Target: urease accessory protein UreE from Sphingobacterium, possibly a single domain of it: MIVTEITRNSRYEQIHKRHDLLAIEWYEATKRIQRLRTAEGMDIAIRLLGNTACLKEGDILYEDDEKVVIVTIRPCSVIKVIAADFLDIAYLCSEIGNKHLPLFVEANELLMPYERSMFEWLSKHGFGPELCERQLLYQLNANVGSRHHEQLKFSTKNISIMIDSK

Starting nanobody (VHH), numbered sequentially rather than by an antibody scheme: QVQLVESGGGLVQPGGSLRLSCAASGFTFSEHFMNWVRQPPGKGLEWVSGISGIVGPTTYADSVEGRFTIIRDNDKKMVYLQMTSLKTEDTAVYYCARYKRRGGEPIPEHEGQGTQVTVSS

Here is the predicted structure of the unmutated complex.
């Protein structure tokens, strides 16, 4: 089965057939050429051409009389930062963007794949990070892939925070 | 009203141990990242350790990693700092703090006088 474009999503239609899930990692969503296997063992060759940029949660890749193949993005460990102040949001997005780190957004939440040195950096800089299990769905910087995620290390050595009492 | 009250400081010899306590009130304690910060004599505040409200690794300044342990009890609304292998450079007033960023700067709140830790022969 070869998929060259995606025009359907379960967000906009309800299918009453058996669902065969294509479970992927968040960093596989942007791979335009890859081979994947569904939960029921169906082989899917992804060859996205033209304007189709990525796989999305709920994308419908295949349908016959018995089943529909639907994309789902696996939950993973994420760092969550609650973004309450526009300047803090802007600062964090700028820092993450300059470091080419993957950054996701849901409502007022900034989400990042978990990495220990990033969690420590956020702690030291006063962002109050939390660890949770989430699907990473809405990437702001979709051109940042797994290669950047795997290679990212922050030095936390000699970081001091200036702190004023009120 | 947010209140943070530190206790458990004292005089110890180098290599000794202390456990600091922080009693919190006036806010939903389990929803907030909590920190220990300290002010050495004649110096500004420096961050020591942090702990998330729900789930996450504890974090430490390089100078205290391996010697200090931050602990939280959400039921009692308490934060602790277990200090071991104390050094003279650990001498400071220690504050329990909740972070509040303003204009891109982290500004921790502390509501009490702090607790003095003195490490001296």
């Amino acid at each position: 089965m070869i998929v060259t474009e995606i025009t359907r999503n379960s967000r906009y239609e309800q299918i009453h057939k058996r669902h065969d899930l294509l479970a992927i990692e968040w960093y596989e969503a942007t791979k335009r050429i890859q081979r994947l296997r569904t939960a029921e063992g169906m082989d899917i060759a992804i060859r996205l051409l033209g304007n189709t940029a990525c796989l999305k949660e709920g994308d419908i890749l295949y349908e016959d009389d018995e089943k529909v193949v639907i994309v789902t993005i696996r939950p993973c460990s994420v760092i969550k930062v609650i973004a309450a102040d526009f300047l803090d949001i802007a600062y964090l997005c700028s820092e993450i963007g300059n470091k080419h780190l993957p950054l996701f957004v849901e409502a007022n939440e900034l989400l990042m794949p978990y990495e220990r040195s990033m969690f420590e950096w956020l702690s030291k800089h006063g962002f109050g990070p939390e660890l949770c299990e989430r699907q990473l769905l809405y990437q702001l910087n979709a051109n940042v892939g797994s290669r950047h995620h795997e290679q990212l290390k922050f030095s936390t050595k000699n970081i001091s925070i200036m702190i004023d009492s009120k | 009203q947010v209140q943070l009250v530190e206790s458990g400081g004292g005089l110890v010899q180098p290599g000794g141990s202390l456990r600091l306590s922080c009693a919190a009130s006036g806010f939903t304690f389990s929803e907030h990242f909590m920190n220990w910060v300290r002010q050495p004599p004649g110096k500004g505040l420096e961050w020591v350790s942090g702990i998330s409200g729900i789930v996450g690794p504890t974090t430490y300044a390089d100078s205290v990693e391996g010697r200090f342990t931050i602990i939280r009890d959400n039921d009692k609304k308490m934060v602790y700092l277990q200090m071991t292998s104390l050094k003279t450079e650990d001498t400071a007033v220690y504050y329990c703090a909740r972070y509040k960023r303003r204009g891109g700067e982290p500004i921790p709140e502390h509501e009490g006088q702090g607790t003095q830790v003195t490490v001296s022969s």

All structures and outcomes described here were computed predictions, and none was verified by measurement.

## Design 1: F33Q

F33Q scored below the starting nanobody, which remained the reference, the best design so far and the base for the next. The binder's Phe33 had rested against target Ser123, Gly128 and Pro129, where a helix gives way to a loop. With glutamine, the binder could not be placed reliably. A flat, nonpolar ring probably suited this glycine and proline surface better than a flexible amide.

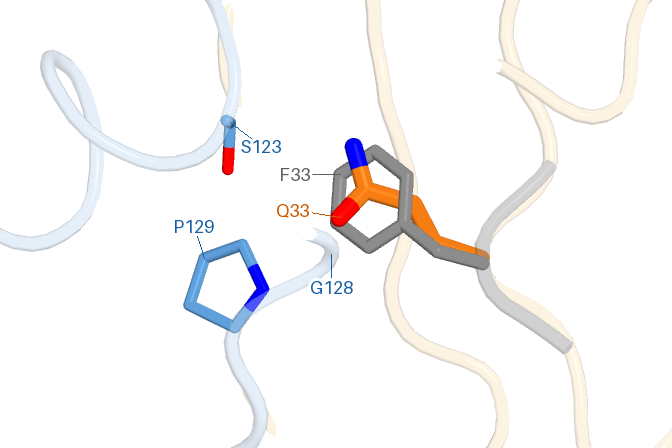
F33Q beside target Ser123, Gly128 and Pro129, with the old side chain in gray, the new one in orange and target residues in blue. These views use one predicted model apiece and draw its polar contacts as dashes; some don't hold up in repeat predictions, and the text doesn't count them.

## Design 2: V55E

The replacement V55E was predicted to boost binding and entered the reference. The binder's Val55 had packed against Leu131, on a target strand, and shared a backbone hydrogen bond with it. Glutamate kept that bond, which needs no particular side chain, but lost the packing, and the binder shifted on the target. These contacts did not explain the gain.

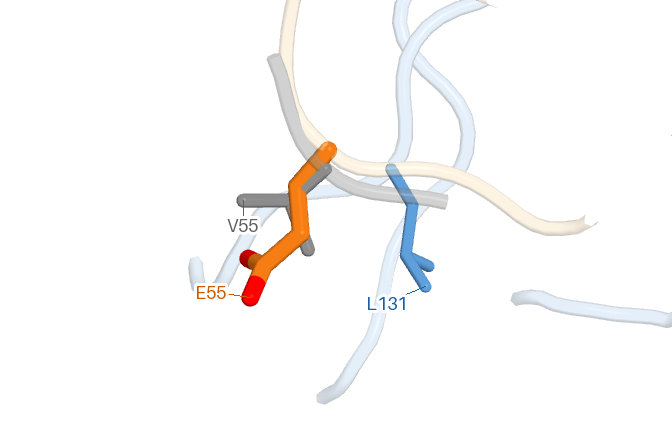
V55E with target Leu131.

## Design 3: N35Y+Y99F

Together, N35Y+Y99F were predicted to destabilize the complex, and neither was kept. In the reference, binder Asn35 only grazed target Ser123, while binder Tyr99 lay against target Gly126. The variant had no dependable pose. A bulky ring at position 35 may have crowded the interface, or the hydroxyl at position 99 may have mattered, but the two effects could not be separated.

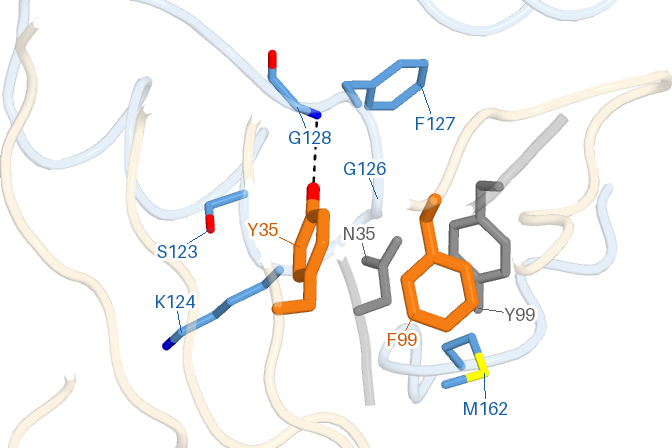
N35Y+Y99F among target Ser123, Lys124, Gly126, Phe127, Gly128 and Met162.

## Design 4: G56A+G103E

G56A+G103E scored far below the reference. Both binder glycines had made only glancing contact, Gly56 with target Phe119 and Leu131, and Gly103 with target Asp85 and Leu87. After the change, the binder's position was uncertain. Glycine permits turns that other residues resist, and a glutamate near Asp85 could also have been repelled, although neither explanation was tested alone.

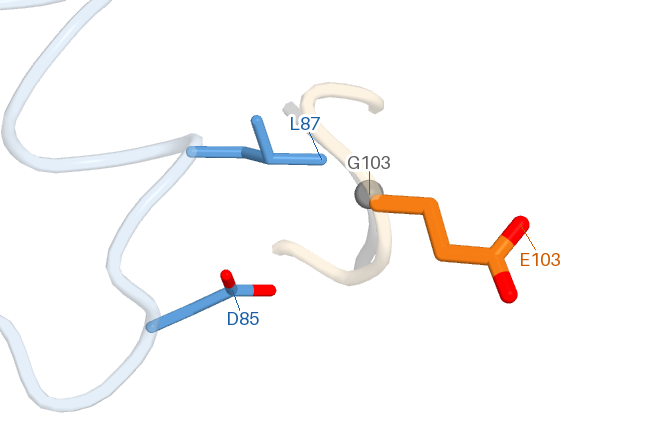
G103E near target Asp85 and Leu87, with the variant superimposed on the earlier design's pose.

## Design 5: P108L

On its own, P108L was predicted to diminish binding sharply, so the reference kept its proline. Binder Pro108 had no consistent contact with the target in that reference, and the leucine variant yielded no reliable arrangement. No lost contact accounted for the drop. Because proline restricts the backbone, an effect on the shape of the binder's long third loop was possible in this sequence context.

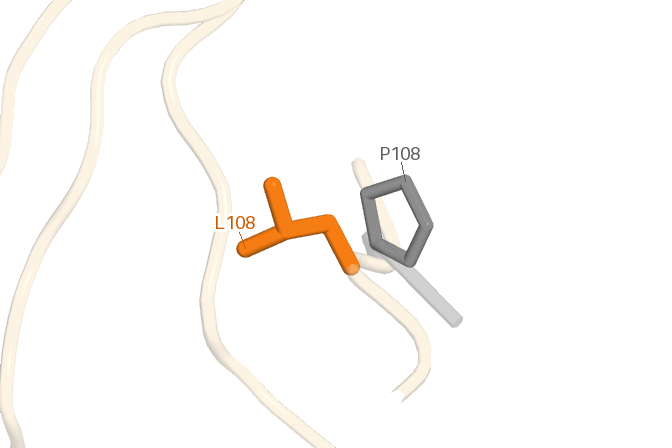
P108L with the variant overlaid on the earlier design's pose and no target residue near enough to draw.

## Design 6: P57L+R101K

The pair P57L+R101K scored below the reference and was set aside. Binder Pro57 had sat against a hydrophobic patch formed by target Tyr114, Phe119 and Leu131. Binder Arg101 had packed against target Asp88, Gly126 and Phe127, forming a salt bridge with Asp88 and a hydrogen bond to the backbone of His125. No trustworthy pose emerged for the variant. Lysine preserves the charge but lacks arginine's flat, branched group, so it may have served these partners less well, though Leu57 could also have been responsible.

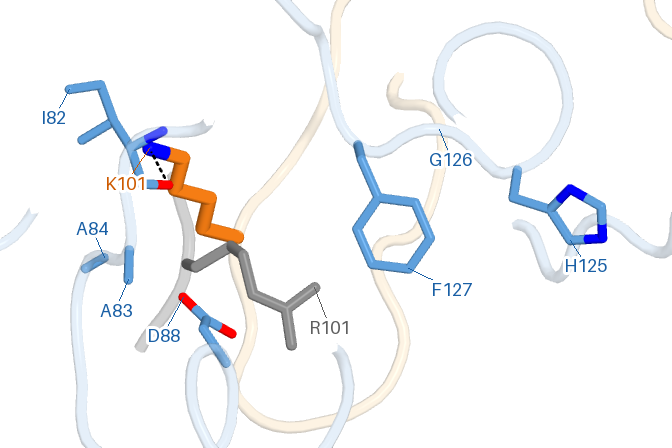
R101K with target Ile82, Ala83, Ala84, Asp88, His125, Gly126 and Phe127.

## Design 7: F33Q+R102K

F33Q+R102K was predicted to destabilize the complex severely. The binder again lost the ring that covered target Ser123, Gly128 and Pro129, whereas its Arg102 had merely brushed target Asp85. The new contacts could not be established. The drop exceeded that of F33Q alone, hinting at an added cost from lysine, but the reference had since acquired V55E, making the comparison inexact.

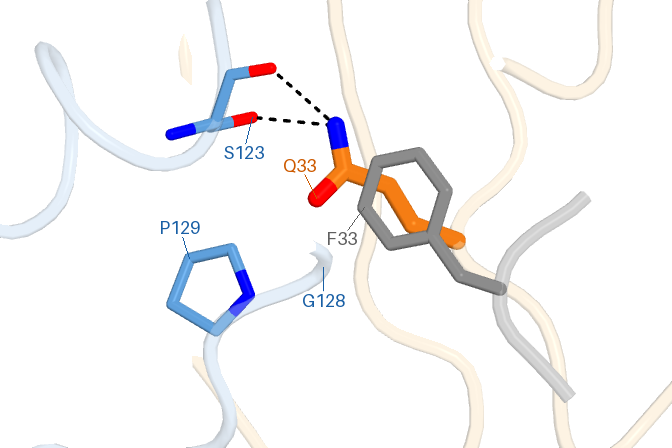
F33Q next to target Ser123, Gly128 and Pro129.

## Design 8: F33I+R101K

With F33I+R101K, the design scored far below the reference. The replacements affected neighboring parts of one target loop, since binder Phe33 had covered its Gly128 and Pro129, and binder Arg101 its Gly126 and Phe127. The variant found no convincing placement. Isoleucine is hydrophobic but offers no flat face, and lysine may have altered the salt bridge to target Asp88. Either could have contributed.

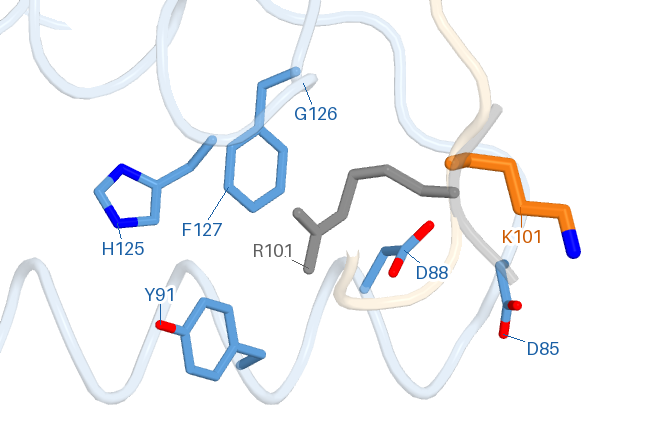
R101K among target Asp85, Asp88, Tyr91, His125, Gly126 and Phe127, with the variant placed on the earlier design's pose.

## Design 9: I54K+E105K

I54K+E105K was predicted to stabilize the complex, and both lysines joined V55E in the reference. Binder Ile54 had leaned on target Glu130, and binder Glu105 had lightly touched target Asp88. Neither lysine made a persistent contact, and the backbone bond between binder Glu55 and target Leu131 disappeared. Direct contacts therefore did not explain the improvement. One plausible reading was electrostatic: both replacements made the binder more positive near acidic target residues, which can help without a fixed salt bridge.

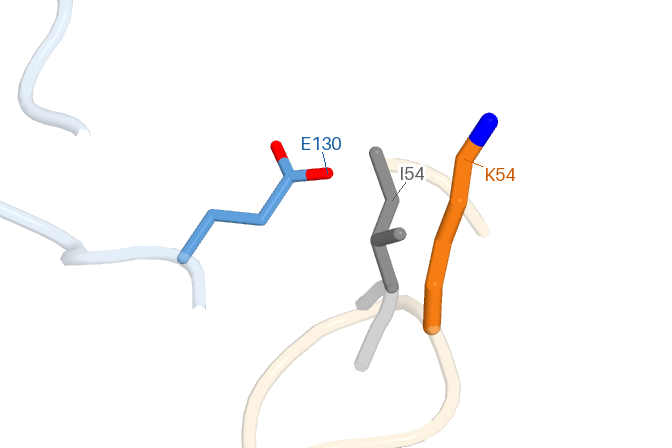
I54K with target Glu130.

## Design 10: T59N+P106T

Binding was predicted to diminish greatly with T59N+P106T. Binder Thr59 had nestled against Phe119, Glu120 and Ser123 on a target helix, and binder Pro106 against target His125 at that helix's end. The variant could not be positioned with confidence. Asparagine lacks threonine's methyl group, while losing the proline frees the backbone, so poorer packing or a looser loop could each have played a part.

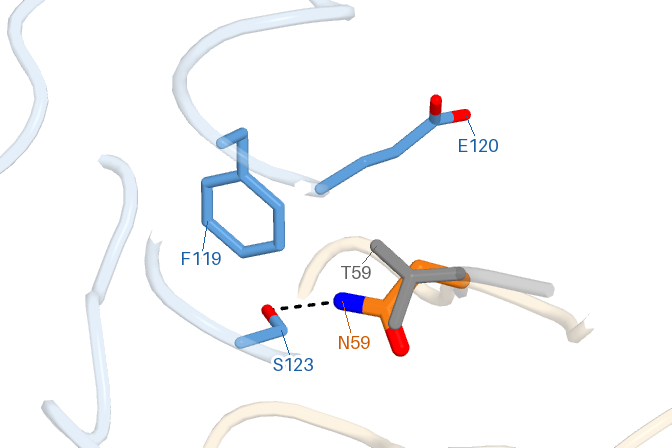
T59N beside target Phe119, Glu120 and Ser123.

## Design 11: F33Y

F33Y scored below the reference, and phenylalanine stayed. Tyrosine preserved the packing against target Ser123, Gly128 and Pro129 and added a hydrogen bond to Ser123, but binder Trp47 lost its contact with that serine. The extra hydroxyl may have cost more in disturbed packing and lost hydration than its bond returned. Like the glutamine result, this suggested a preference for a nonpolar side chain here.

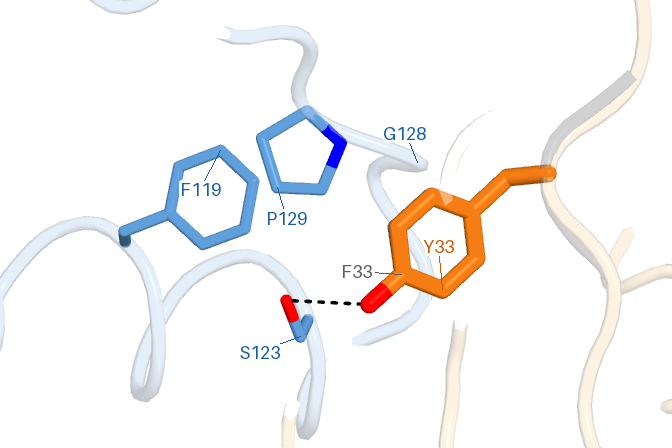
F33Y with target Phe119, Ser123, Gly128 and Pro129, the old binder superimposed on the new pose.

## Design 12: P106H

The replacement P106H was predicted to destabilize the complex and was dropped. Where proline had simply rested on target His125, histidine bonded to its backbone and packed against both it and Gly126. The binder shifted, restoring the backbone bond from its Glu55 to target Leu131. However, binder Pro57 came away from Leu131, and binder Arg101 from target Gly126. The local gains apparently did not compensate for the changes elsewhere.

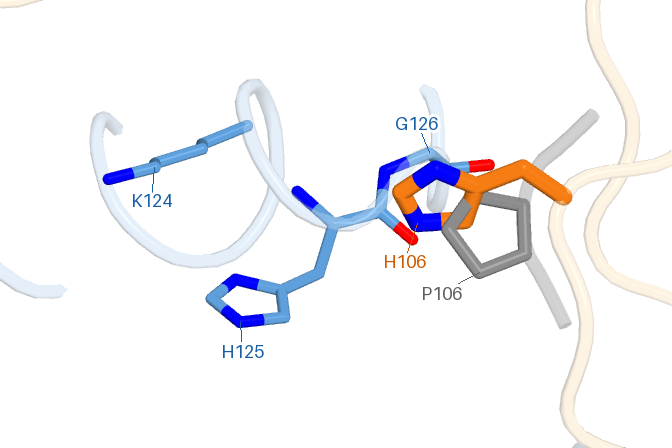
P106H near target Lys124, His125 and Gly126.

## Design 13: T59I

T59I alone scored far below the reference. Threonine had fitted against target Phe119, Glu120 and Ser123, whereas isoleucine left the binder without a well-defined pose. Isoleucine keeps threonine's branching but exchanges the hydroxyl for a larger, nonpolar group. This part of the helix probably needed threonine's compact shape, its hydroxyl or both, an inference also compatible with the earlier design containing asparagine.

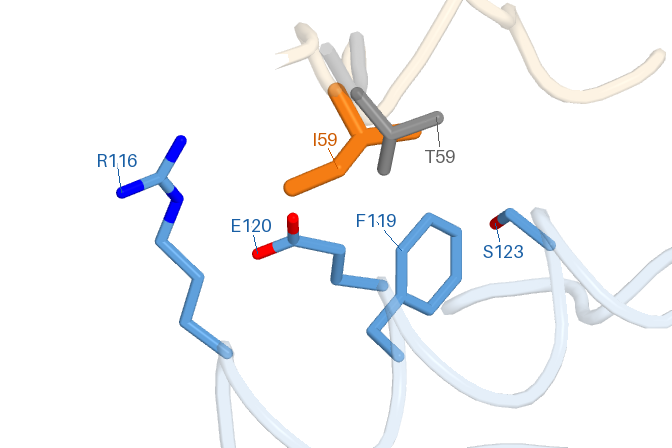
T59I alongside target Arg116, Phe119, Glu120 and Ser123.

## Design 14: S52N+R101K

The combination S52N+R101K was predicted to diminish binding substantially. Binder Ser52 had only skimmed target Pro129, while binder Arg101 had linked target Asp88 to the stretch from His125 to Phe127. The variant's placement was too uncertain to assign contacts. Every design containing Lys101 had fallen below its reference, suggesting that positive charge was insufficient there, although each carried a second replacement.

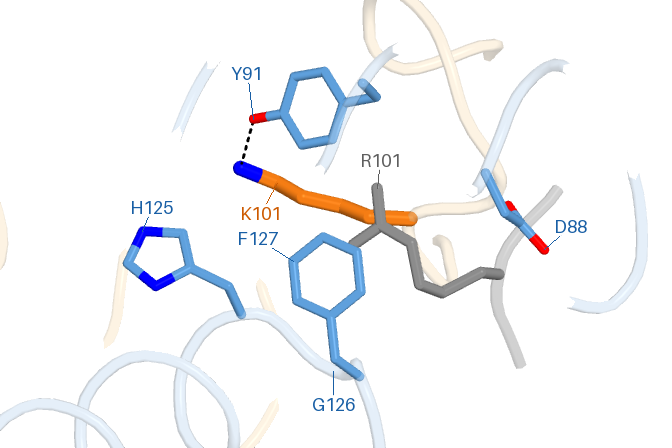
R101K with target Asp88, Tyr91, His125, Gly126 and Phe127.

## Design 15: F33Q+I107Y

F33Q+I107Y was predicted to destabilize the complex strongly. Binder Gln33 retained contact with target Ser123 and Gly128 and hydrogen-bonded to the serine's backbone, but no longer packed against Pro129. Binder Trp47 also lost its contact with Ser123, as it had with F33Y. Neither isoleucine nor tyrosine at binder position 107 engaged the target consistently. The contact losses thus centered on position 33, though an indirect cost from Tyr107 remained possible.

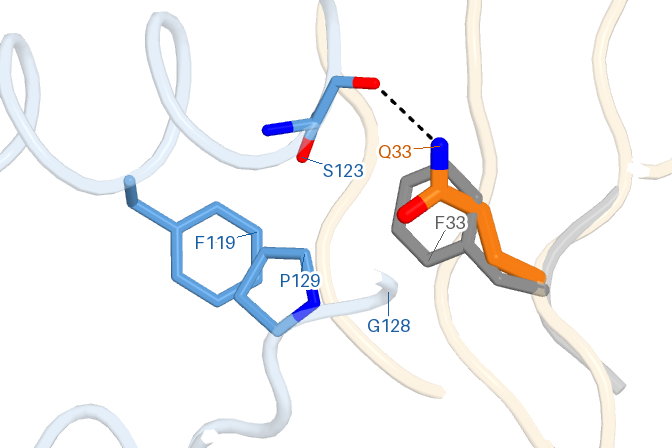
F33Q among target Phe119, Ser123, Gly128 and Pro129.

## Design 16: P57I+E109D

P57I+E109D scored about level with the reference and was not carried forward. Binder Ile57 packed against target Phe119 and Leu131 just as proline had, and neither acidic residue at binder position 109 held a lasting contact. Target Glu130 gained hydrogen bonds from binder Ser52 and the backbones of binder Gly53 and Glu55, with no net benefit. The hydrophobic patch seemed able to accept another nonpolar side chain, at least in this pairing.

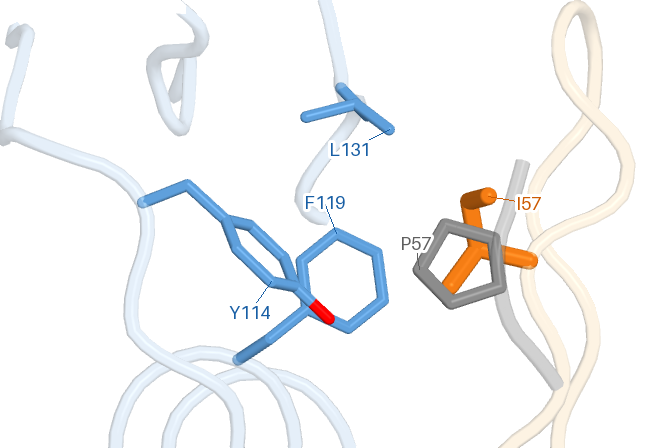
P57I beside target Tyr114, Phe119 and Leu131.

## Design 17: R101H+P108L

R101H+P108L was predicted to boost binding, and this design became the reference. Binder His101 exchanged arginine's salt bridge with target Asp88 for a hydrogen bond. It kept the packing against target Asp88, Gly126 and Phe127 and extended it to Tyr91 and His125, while a backbone pairing with Gly126 replaced the bond to the His125 backbone. A compact ring may have suited these aromatic surroundings.

Binder Leu108, unlike the proline before it, engaged the segment near the target's C terminus, packing against Ile161 and Ile163 and pairing backbones with Met162 and Asp164. The pose shifted, binder Leu45 reached the same isoleucines, and binder Glu55 regained its backbone bond to target Leu131. Since P108L alone had scored far below an earlier reference, its effect appeared to depend on His101, the lysines at 54 and 105, or both. Neither replacement could be credited separately.

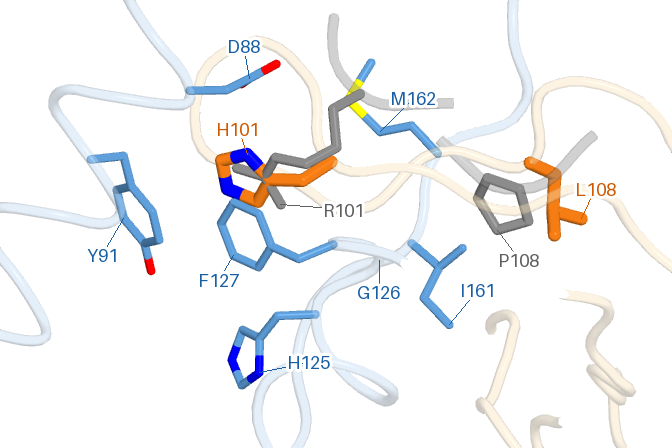
R101H+P108L with target Asp88, Tyr91, His125, Gly126, Phe127, Ile161 and Met162, the old binder overlaid on the new pose.

## Design 18: K100R

K100R scored above the reference and was retained. Binder Lys100 had made only marginal contact with target Gly126, whereas arginine lay against Ala84 in another target loop. Binder Arg102 also reached Ala84, and binder Tyr99 and Glu55 gained packing against target His125 and Leu131, respectively. Binder Pro106 lost its contact with target Ile161. With the charge unchanged, arginine's longer reach and flat end were the likelier sources of the gain.

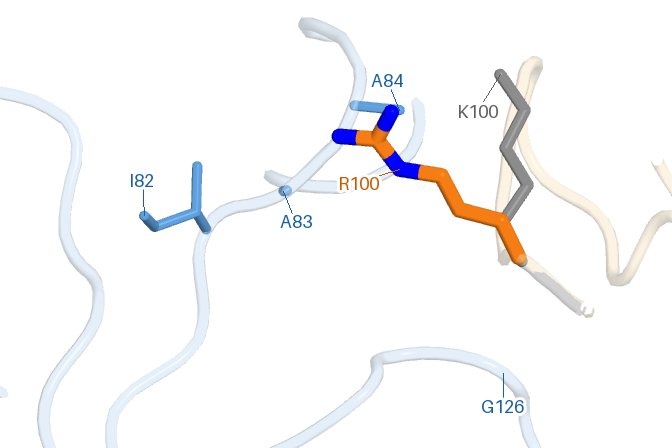
K100R near target Ile82, Ala83, Ala84 and Gly126.

## The final design

The best design of the series carried I54K+V55E+K100R+R101H+E105K+P108L. It scored far above the starting nanobody, and its interface was predicted with confidence.

Final sequence: QVQLVESGGGLVQPGGSLRLSCAASGFTFSEHFMNWVRQPPGKGLEWVSGISGKEGPTTYADSVEGRFTIIRDNDKKMVYLQMTSLKTEDTAVYYCARYRHRGGKPILEHEGQGTQVTVSS

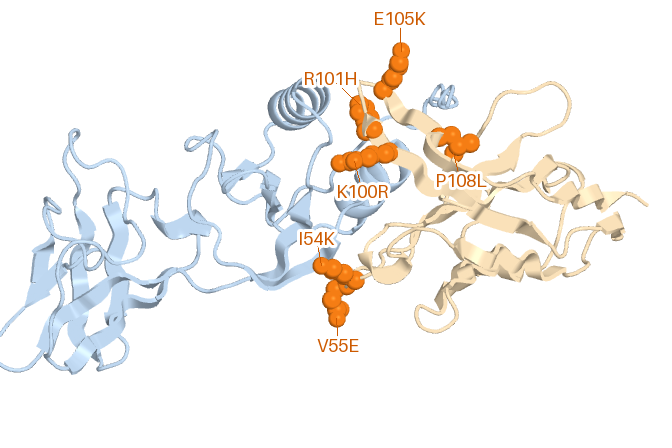
The whole final complex, with the target in pale blue, the binder in pale orange and side chains that differ from the start as orange spheres.

## What the predictions favored

Around the target helix bearing Phe119 and Ser123, the predictions favored a nonpolar phenylalanine at binder position 33 and a compact threonine at 59, which hydrogen-bonded to Ser123 in the final complex. Binder Trp47 and Tyr99 supplied further aromatic packing, and position 57 accommodated proline or isoleucine. At the adjacent target strand, binder position 55 paired backbones with Leu131, and glutamate was preferred to valine.

In the binder's long loop, the favored combination was Arg100 against target Ala84, His101 among target Asp88, Tyr91 and Phe127, and hydrophobic Leu108 against target Ile163. The backbone of binder residues 102 to 104 bonded to target Asp88, binder Arg102 formed a salt bridge with target Asp164, and binder Pro106 and Leu108 paired backbones with target Met162. Lysines at binder positions 54 and 105 were favored as a pair.

The predictions argued against polar replacements at binder position 33, isoleucine at 59, histidine at 106, and Leu108 without its accompanying changes. Lysine at 101, N35Y+Y99F, T59N+P106T and replacing the glycines at 56 and 103 also looked unfavorable, though only combinations were tested. An added hydrogen bond was a poor guide to improvement when it came at the expense of packing around target Ser123.